# Mutating a minibinder against dTDP-4-dehydrorhamnose 3,5-epimerase

Target, a bacterial dTDP-4-dehydrorhamnose 3,5-epimerase: MKAERLAIPDVILVTPPRFSDNRGFFSETYNFDAMSEAGIKLPFVQDNQSLSRQKGVVRGLHCQLAPYEQGKLVRVTRGAIWDVAVDARTGSPTYGKWVAAELSAENWSQLWVPPGFLHGFVTLEEDTEVQYKCTSLYNKASERAVIWNSPELKIDWPISESEAVLSDKDKVAPHFSEAKGWF

Starting binder: SEQSDIYAYFLARKEFQKAEAAPSTSNAERIELLRKVIEAADKSGGLAIKEAYKRVLEKLEAQQ

In silico complex, binder last:
């Protein structure tokens, strides 16, 4: 399995091998020992899947507060996303900085977004399927959101604001200044 | 081991989450369980979020 630490090195890009033959391919998309060796060491307790019909669908930026903080291991089984992690840890030297990666069915890459980060993505193709594993169960009371294009973050989204398709909740999420002290 | 320390943190966190979901749990019990989460986080190298747990502890202590 290939592993690369991004510019914020807590965020890890991994690419499991695919073994092809005349029927298609086989891949161990999660192997506990391989992930632990790459630095992804927390156990996962919930798996989620989304289907986004449109290109330009934005989901995020989201997190859950302690004690329900989530690490997420994100992959794409159909289509492509631009996946972003924002460091929301108050004492971090990279607080308010972000990293991103393209995840697709073609590149087979996954992104580890650790606890203490905001997570979001934009779909780059129609009918994009995202799957991700979480290190904590969903908890509604601990959910927090930041608006995807918060001016403090200066995220270089590969789409314009007019192209973005968001839920009503994500459209009205607060700015990143609200996130001070969340982590 | 590093692996066992990570699992101790995970289990301590699960115990605290159960206490948070249980209305009958006293504030003193919540504080005790949360101190165990912070201690286990220290051992596991989970320091990145330890400050968030200290703030939760401060809030609980202020409610007494």
């Amino acid at each position: 399995m290939k592993a690369e630490r991004l510019a914020i090195p807590d965020v890890i890009l991994v690419t499991p091998p695919r073994f092809s033959d005349n029927r298609g391919f086989f891949s161990e998309t999660y192997n506990f020992d391989a992930m632990s060796e790459a630095g992804i060491k927390l156990p996962f307790v919930q798996d989620n899947q989304s289907l986004s019909r449109q290109k330009g669908v934005v989901r995020g930026l989201h997190c859950q507060l302690a004690p329900y903080e989530q690490g997420k291991l994100v992959r794409v089984t159909r289509g492509a996303i631009w996946d972003v992690a924002v460091d929301a840890r108050t004492g971090s030297p990279t607080y308010g900085k972000w990293v991103a990666a393209e995840l697709s069915a073609e590149n087979w890459s996954q992104l580890w977004v650790p606890p203490g980060f905001l997570h979001g993505f934009v779909t780059l193709e129609e009918d994009t399927e995202v799957q991700y594993k979480c290190t904590s169960l969903y908890n509604k009371a601990s959910e927090r959101a930041v608006i995807w294009n918060s001016p403090e973050l200066k995220i270089d989204w590969p789409i314009s604001e007019s192209e973005a398709v968001l839920s009503d909740k994500d459209k009205v999420a607060p700015h990143f200044s609200e996130a001070k002290g969340w982590f | 081991s590093e692996q066992s320390d990570i699992y101790a943190y995970f289990l301590a966190r699960k115990e605290f989450q159960k206490a948070e979901a249980a209305p009958s749990t006293s504030n003193a019990e919540r504080i005790e369980l949360l101190r165990k989460v912070i201690e286990a986080a220290d051992k596991s190298g989970g320091l990145a979020i330890k400050e968030a747990y200290k703030r939760v502890l401060e809030k609980l202590e202020a409610q007494q």

The site consists mostly of target loops. The binder's first helix runs from target Phe32 and Lys41 past Pro43 and Val45 to Pro67, Tyr68 and Glu69, while its third helix reaches Pro115 and Phe183.

All structures, and all gains, losses and ties described here, are calculated rather than measured. Each variant is made from and compared with the reference, the best design so far. Mutations always refer to the binder.

## p.Phe10His + p.Ala48Gly

Binder Phe10 rests on target Pro43 and Val45, and Ala48 on target Arg89. The variant underperforms in silico. His10 keeps Pro43 but loses Val45, and Gly48 only grazes Arg89. A smaller, polar ring may suit this nonpolar patch poorly, though either mutation could be responsible.

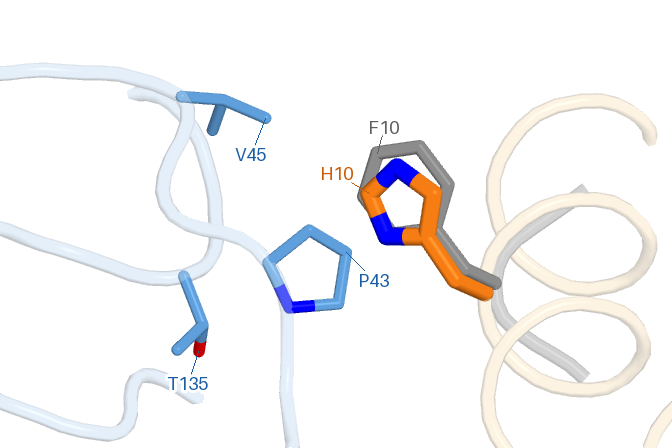
Position 10 in p.Phe10His beside target Pro43, Val45 and Thr135, with the old side chain gray, the new one orange and target residues blue. Only one of the repeated predictions is pictured each time, with dashes for its possible hydrogen bonds; the discussion ignores those that don't recur across predictions.

## p.Glu20Asp + p.Asp42Glu

Binder Glu20 hardly reaches target Tyr68, and binder Asp42 has no lasting target contact. The pair ranks better and becomes the reference. Asp20 hydrogen-bonds to Tyr68, while Glu42 stays off the interface. The shorter acid probably positions its carboxylate better, although the mutations are not tested separately.

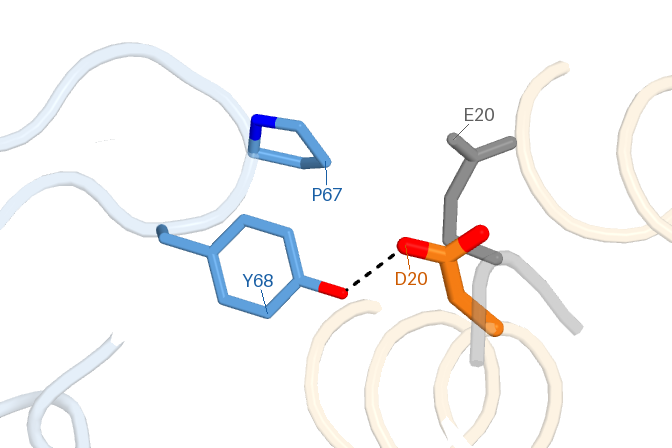
The p.Glu20Asp mutation with target Pro67 and Tyr68.

## p.Ile49Met

Binder Ile49, in the third helix, lies against target Glu69, Arg89 and Phe183. Methionine is predicted to be advantageous and is carried forward. It retains those neighbors and adds target Pro115 and Gly116, suggesting that a long, flexible chain fills this recess better than a branched one.

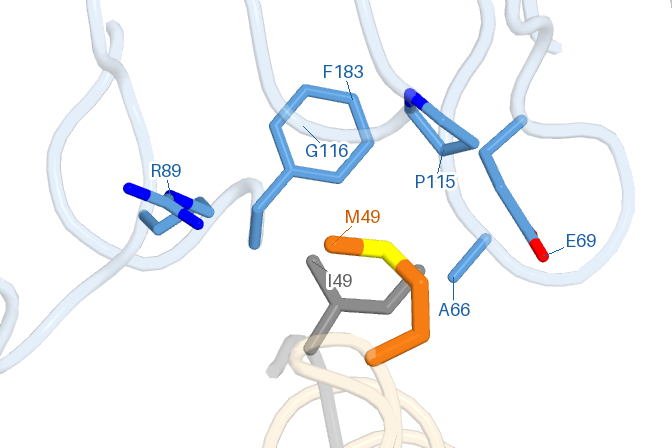
The p.Ile49Met mutation among target Ala66, Glu69, Arg89, Pro115, Gly116 and Phe183.

## p.Phe10His + p.Phe16Tyr + p.Asp20Glu

In the reference, binder Phe10 covers target Pro43 and Val45, Phe16 meets Pro67, and Asp20 bonds to Tyr68. The predicted effect is strongly negative. His10 again misses Val45, whereas Tyr16 and Glu20 preserve their predecessors' contacts. Lost nonpolar coverage is a plausible cause, but the longer acid may contribute.

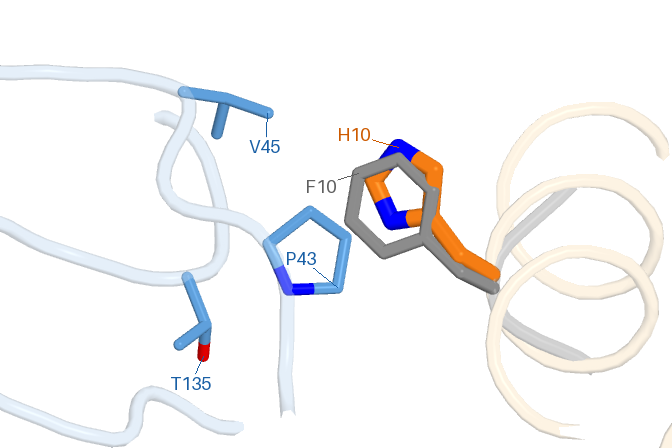
The p.Phe10His mutation near target Pro43, Val45 and Thr135.

## p.Asp20Asn

Binder Asp20 hydrogen-bonds to target Tyr68. Its amide counterpart gives a far poorer predicted binder. Asn20 still makes the bond, so the contacts do not explain the drop. Charge may matter, since a carboxylate generally accepts hydrogen bonds more strongly than an amide.

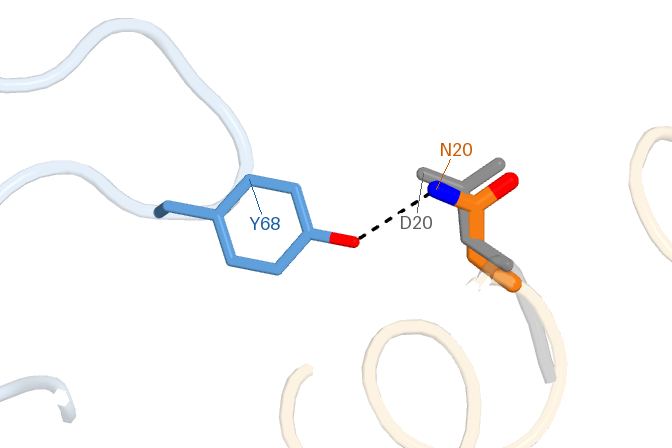
The p.Asp20Asn mutation beside target Tyr68.

## p.Glu2Asp + p.Gln3Leu + p.Tyr7Phe

Binder Glu2 forms a salt bridge with target Lys41, Gln3 touches Phe32, and Tyr7 touches Phe32 and Pro43. The combination is predicted to be tolerated, without displacing the reference. Asp2 loses the bridge, while Leu3 and Phe7 keep the same partners. Neither the bridge nor the tyrosine hydroxyl appears essential.

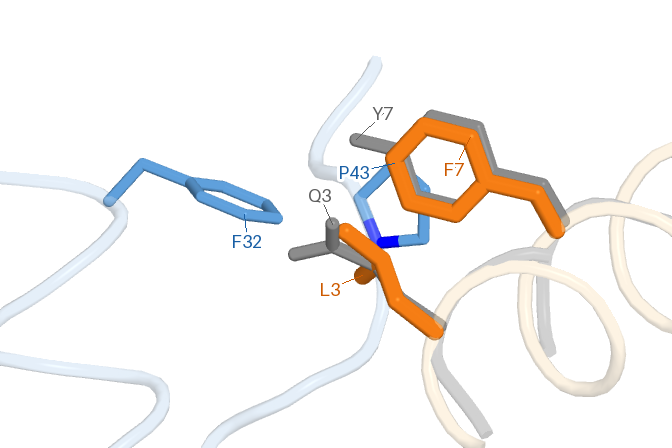
The p.Tyr7Phe and p.Gln3Leu mutations with target Phe32 and Pro43.

## p.Arg55His

Binder Arg55 donates a hydrogen bond to the backbone of target Phe183. With histidine, the design ranks worse. His55 merely brushes target Gly181, and binder Met49 loses Arg89 and Gly116. Histidine is probably too short to reach the backbone as arginine does.

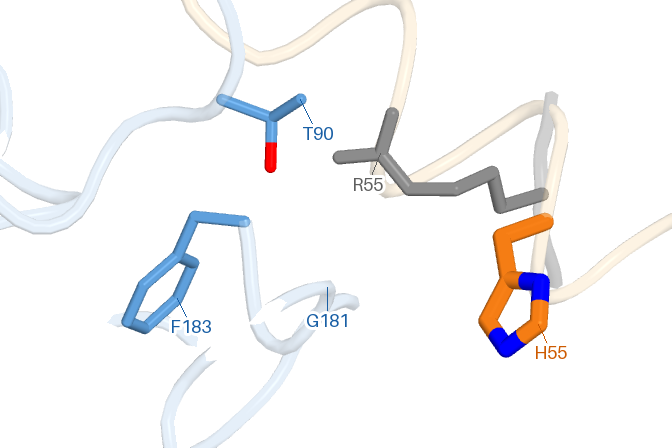
The p.Arg55His mutation near target Thr90, Gly181 and Phe183.

## p.Tyr9Met + p.Leu34Met + p.Ala48Gly

Binder Tyr9 touches target Leu42 and hydrogen-bonds to Glu69. Leu34, in the second helix, has no persistent target contact, and loop residue Ala48 now only skims Arg89. This variant outperforms the reference in silico and replaces it.

Met9 gives up the tyrosine's contacts, and Gly48 remains marginal. However, Met34 reaches target Pro67, binder Phe10 extends to Leu42, and Gln3 bonds to Ser36 and the Lys41 backbone. These gains may outweigh the losses, but no single mutation can be credited.

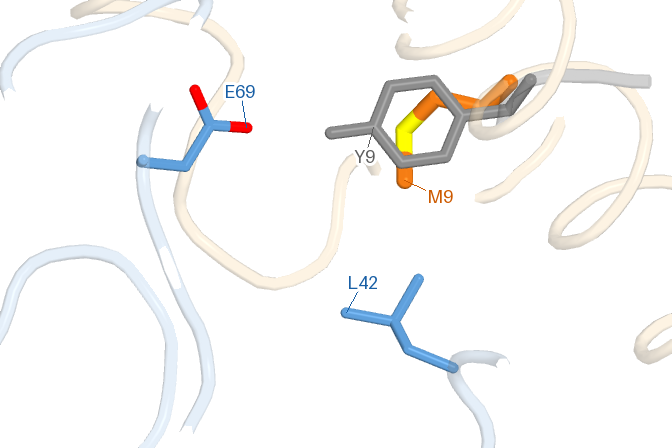
The p.Tyr9Met mutation with target Leu42 and Glu69.

## p.Leu47Met + p.Tyr53Trp

Binder Leu47 leans on target Leu42, while Tyr53 spans Ala66, Pro67 and Glu69 and hydrogen-bonds to the last. The predicted effect is negative. Trp53 keeps that bond but loses Ala66, and Met47 leaves Leu42 for a faint contact with Lys41. Either replacement may loosen the nonpolar fit.

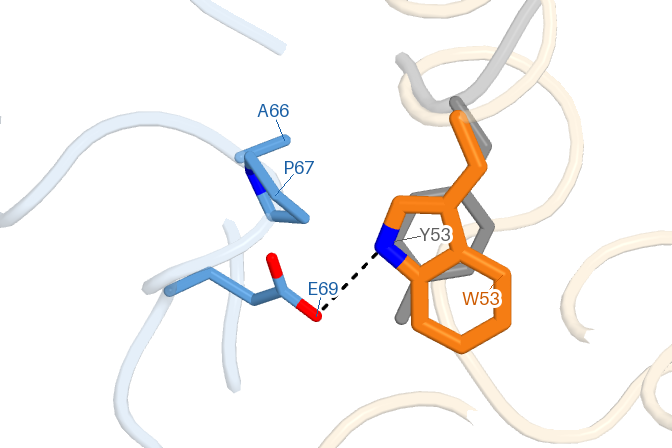
The p.Tyr53Trp mutation beside target Ala66, Pro67 and Glu69.

## p.Glu2Pro

Binder Glu2 pairs with target Lys41. Proline is neutral in silico, and the reference stands. The salt bridge disappears, again suggesting that it contributes little. Proline is also usually easy to accommodate at the start of a helix.

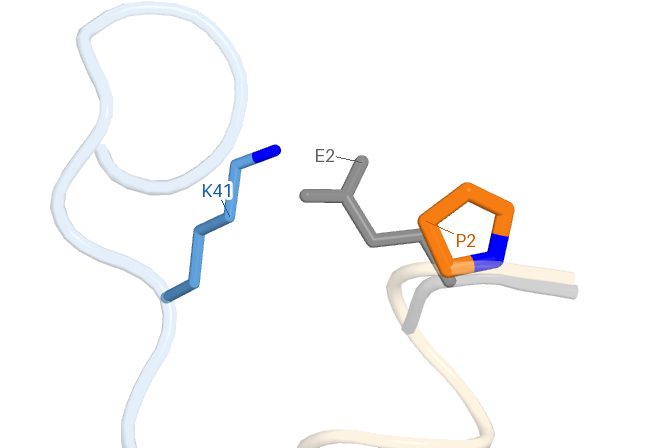
The p.Glu2Pro mutation near target Lys41.

## p.Ile6Val + p.Gln17Met

Binder Ile6 contacts target Lys41, and Gln17 lies against Tyr68 while bonding to the Pro67 backbone. The result is a poorer predicted binder. Val6 touches Lys41 and Leu42, and Met17 keeps Tyr68 but cannot replace the amide's hydrogen bond. Binder Arg13 also trades its backbone bond to target Thr135 for one to Pro67. The disturbed polar network is a possible cause.

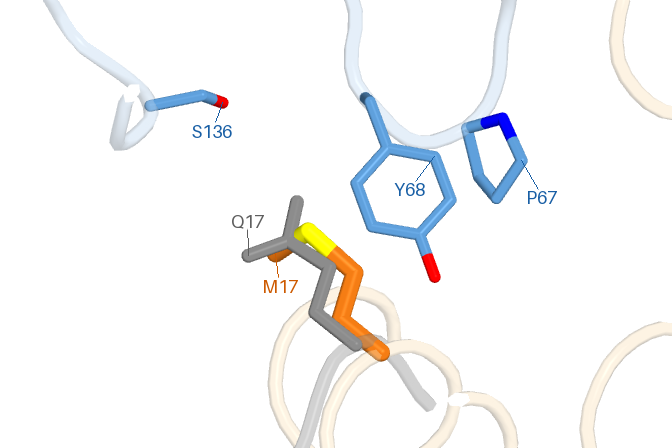
The p.Gln17Met mutation with target Pro67, Tyr68 and Ser136.

## p.Phe16Tyr

Binder Phe16 sits against target Pro67. The variant ranks about level with the reference and is not retained. Tyr16 makes the same contact, so the ring seems to matter more than the hydroxyl. This shifts suspicion for the earlier triple mutant's decline toward His10 and Glu20.

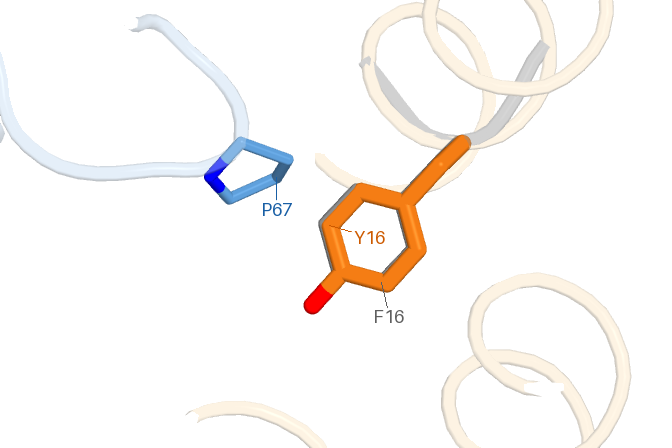
The p.Phe16Tyr mutation against target Pro67.

## p.Phe10Met + p.Arg13Gln + p.Arg55His

Binder Phe10 covers target Leu42, Pro43 and Val45. Arg13 forms a salt bridge with Glu69 and hydrogen-bonds to Ser136 and the backbones of Glu69 and Thr135, while Arg55 bonds to the Phe183 backbone. Together, the mutations are predicted to be severely damaging.

Met10 retains only Pro43. Gln13 bonds to Glu69 and the Pro67 backbone but lacks the salt bridge and the links to Thr135 and Ser136. His55 settles against Thr90 instead of Phe183. Several anchors probably weaken at once, and their shares cannot be separated.

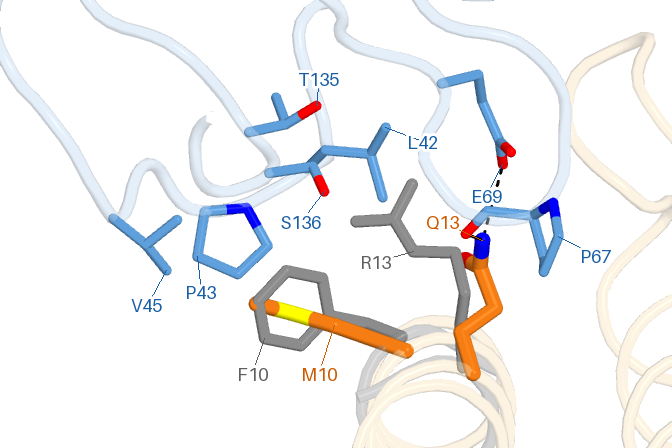
The p.Arg13Gln and p.Phe10Met mutations among target Leu42, Pro43, Val45, Pro67, Glu69, Thr135 and Ser136.

## p.Asp20Tyr + p.Tyr53Val

Binder Asp20 engages target Tyr68, and Tyr53 lies across Ala66, Pro67 and Glu69. The variant underperforms by a wide margin in silico. No reliable binding geometry emerges, so new contacts cannot be assigned. Removing both a carboxylate and an aromatic ring plausibly undermines the hold on this loop.

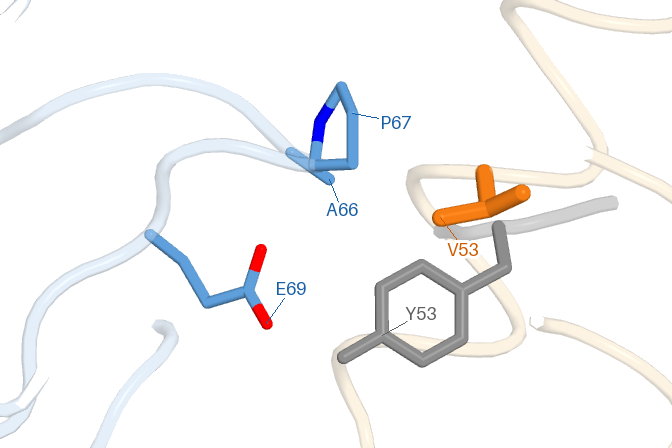
The p.Tyr53Val mutation, superimposed on the reference pose, with target Ala66, Pro67 and Glu69.

## p.Tyr53Asn

Binder Tyr53 offers its ring to target Ala66 and Pro67 and a hydrogen bond to Glu69. Asparagine here ranks far worse. It scarcely meets Ala66 and Pro67 and loses Glu69 altogether. A small polar group apparently supplies neither the surface nor the reach of tyrosine.

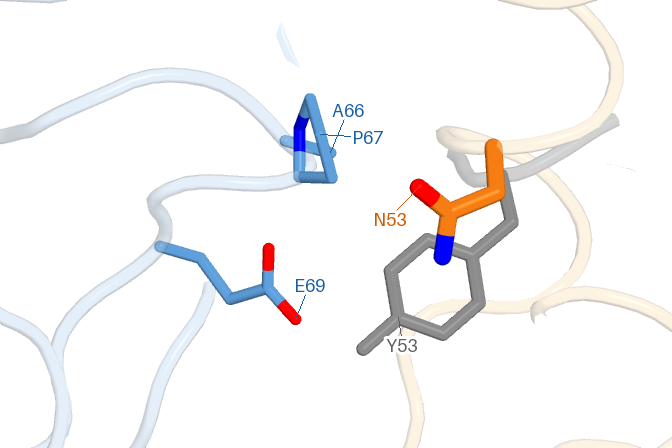
The p.Tyr53Asn mutation beside target Ala66, Pro67 and Glu69.

## p.Phe16Tyr + p.Asn27Leu

Binder Phe16 contacts target Pro67, while Asn27 in the second helix has no regular target partner. The predicted effect is negligible, leaving the reference in place. Tyr16 maintains the proline contact and Leu27 stays clear of the target, consistent with the tie.

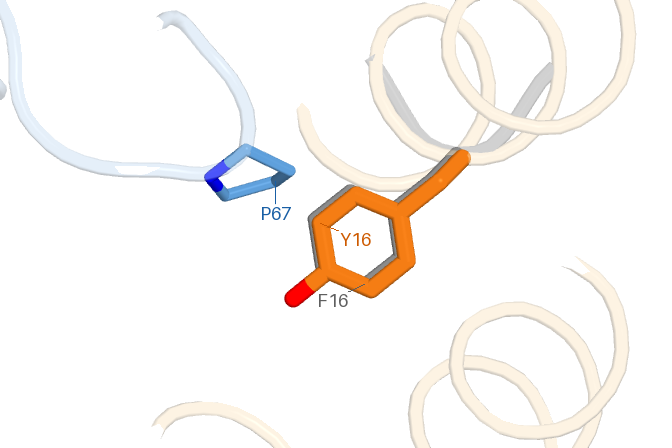
The p.Phe16Tyr mutation with target Pro67.

## The final design and what the target favors

The best design carries p.Tyr9Met + p.Glu20Asp + p.Leu34Met + p.Asp42Glu + p.Ala48Gly + p.Ile49Met. It is a far better predicted binder than the start, with a confidently modelled interface.

Final sequence: SEQSDIYAMFLARKEFQKADAAPSTSNAERIELMRKVIEAAEKSGGLGMKEAYKRVLEKLEAQQ

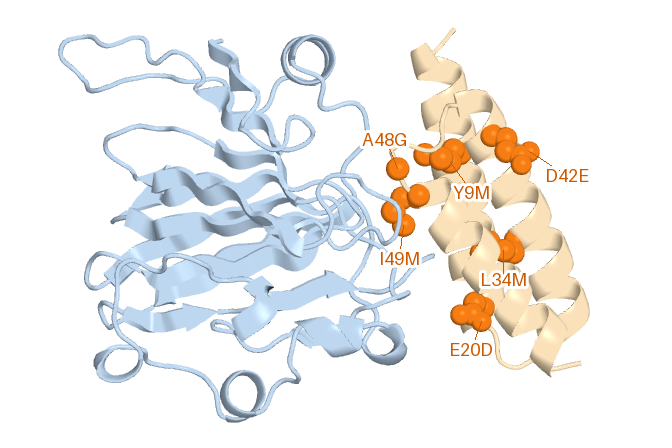
The whole final complex, with the target pale blue, the binder pale orange and side chains that differ from the start as orange spheres.

The predictions favor a binder that surrounds the target's Ala66–Glu69 loop. Single mutations give the clearest evidence: tyrosine at binder position 53 for ring contact and a bond to Glu69, aspartate at 20 for Tyr68, flexible methionine at 49 near Pro115 and Phe183, and arginine at 55 to reach the Phe183 backbone. Position 16 accepts phenylalanine or tyrosine against Pro67.

Combined mutations suggest, less firmly, keeping binder Phe10 over the target's Leu42–Val45 patch, Arg13 between Glu69, Thr135 and Ser136, Gln17 at the Pro67 backbone, and Met34 beside Pro67. Binder position 2 appears permissive. The models disfavor shrinking Phe10, Tyr53 or Arg55 and neutralizing Asp20, even when its hydrogen bond survives.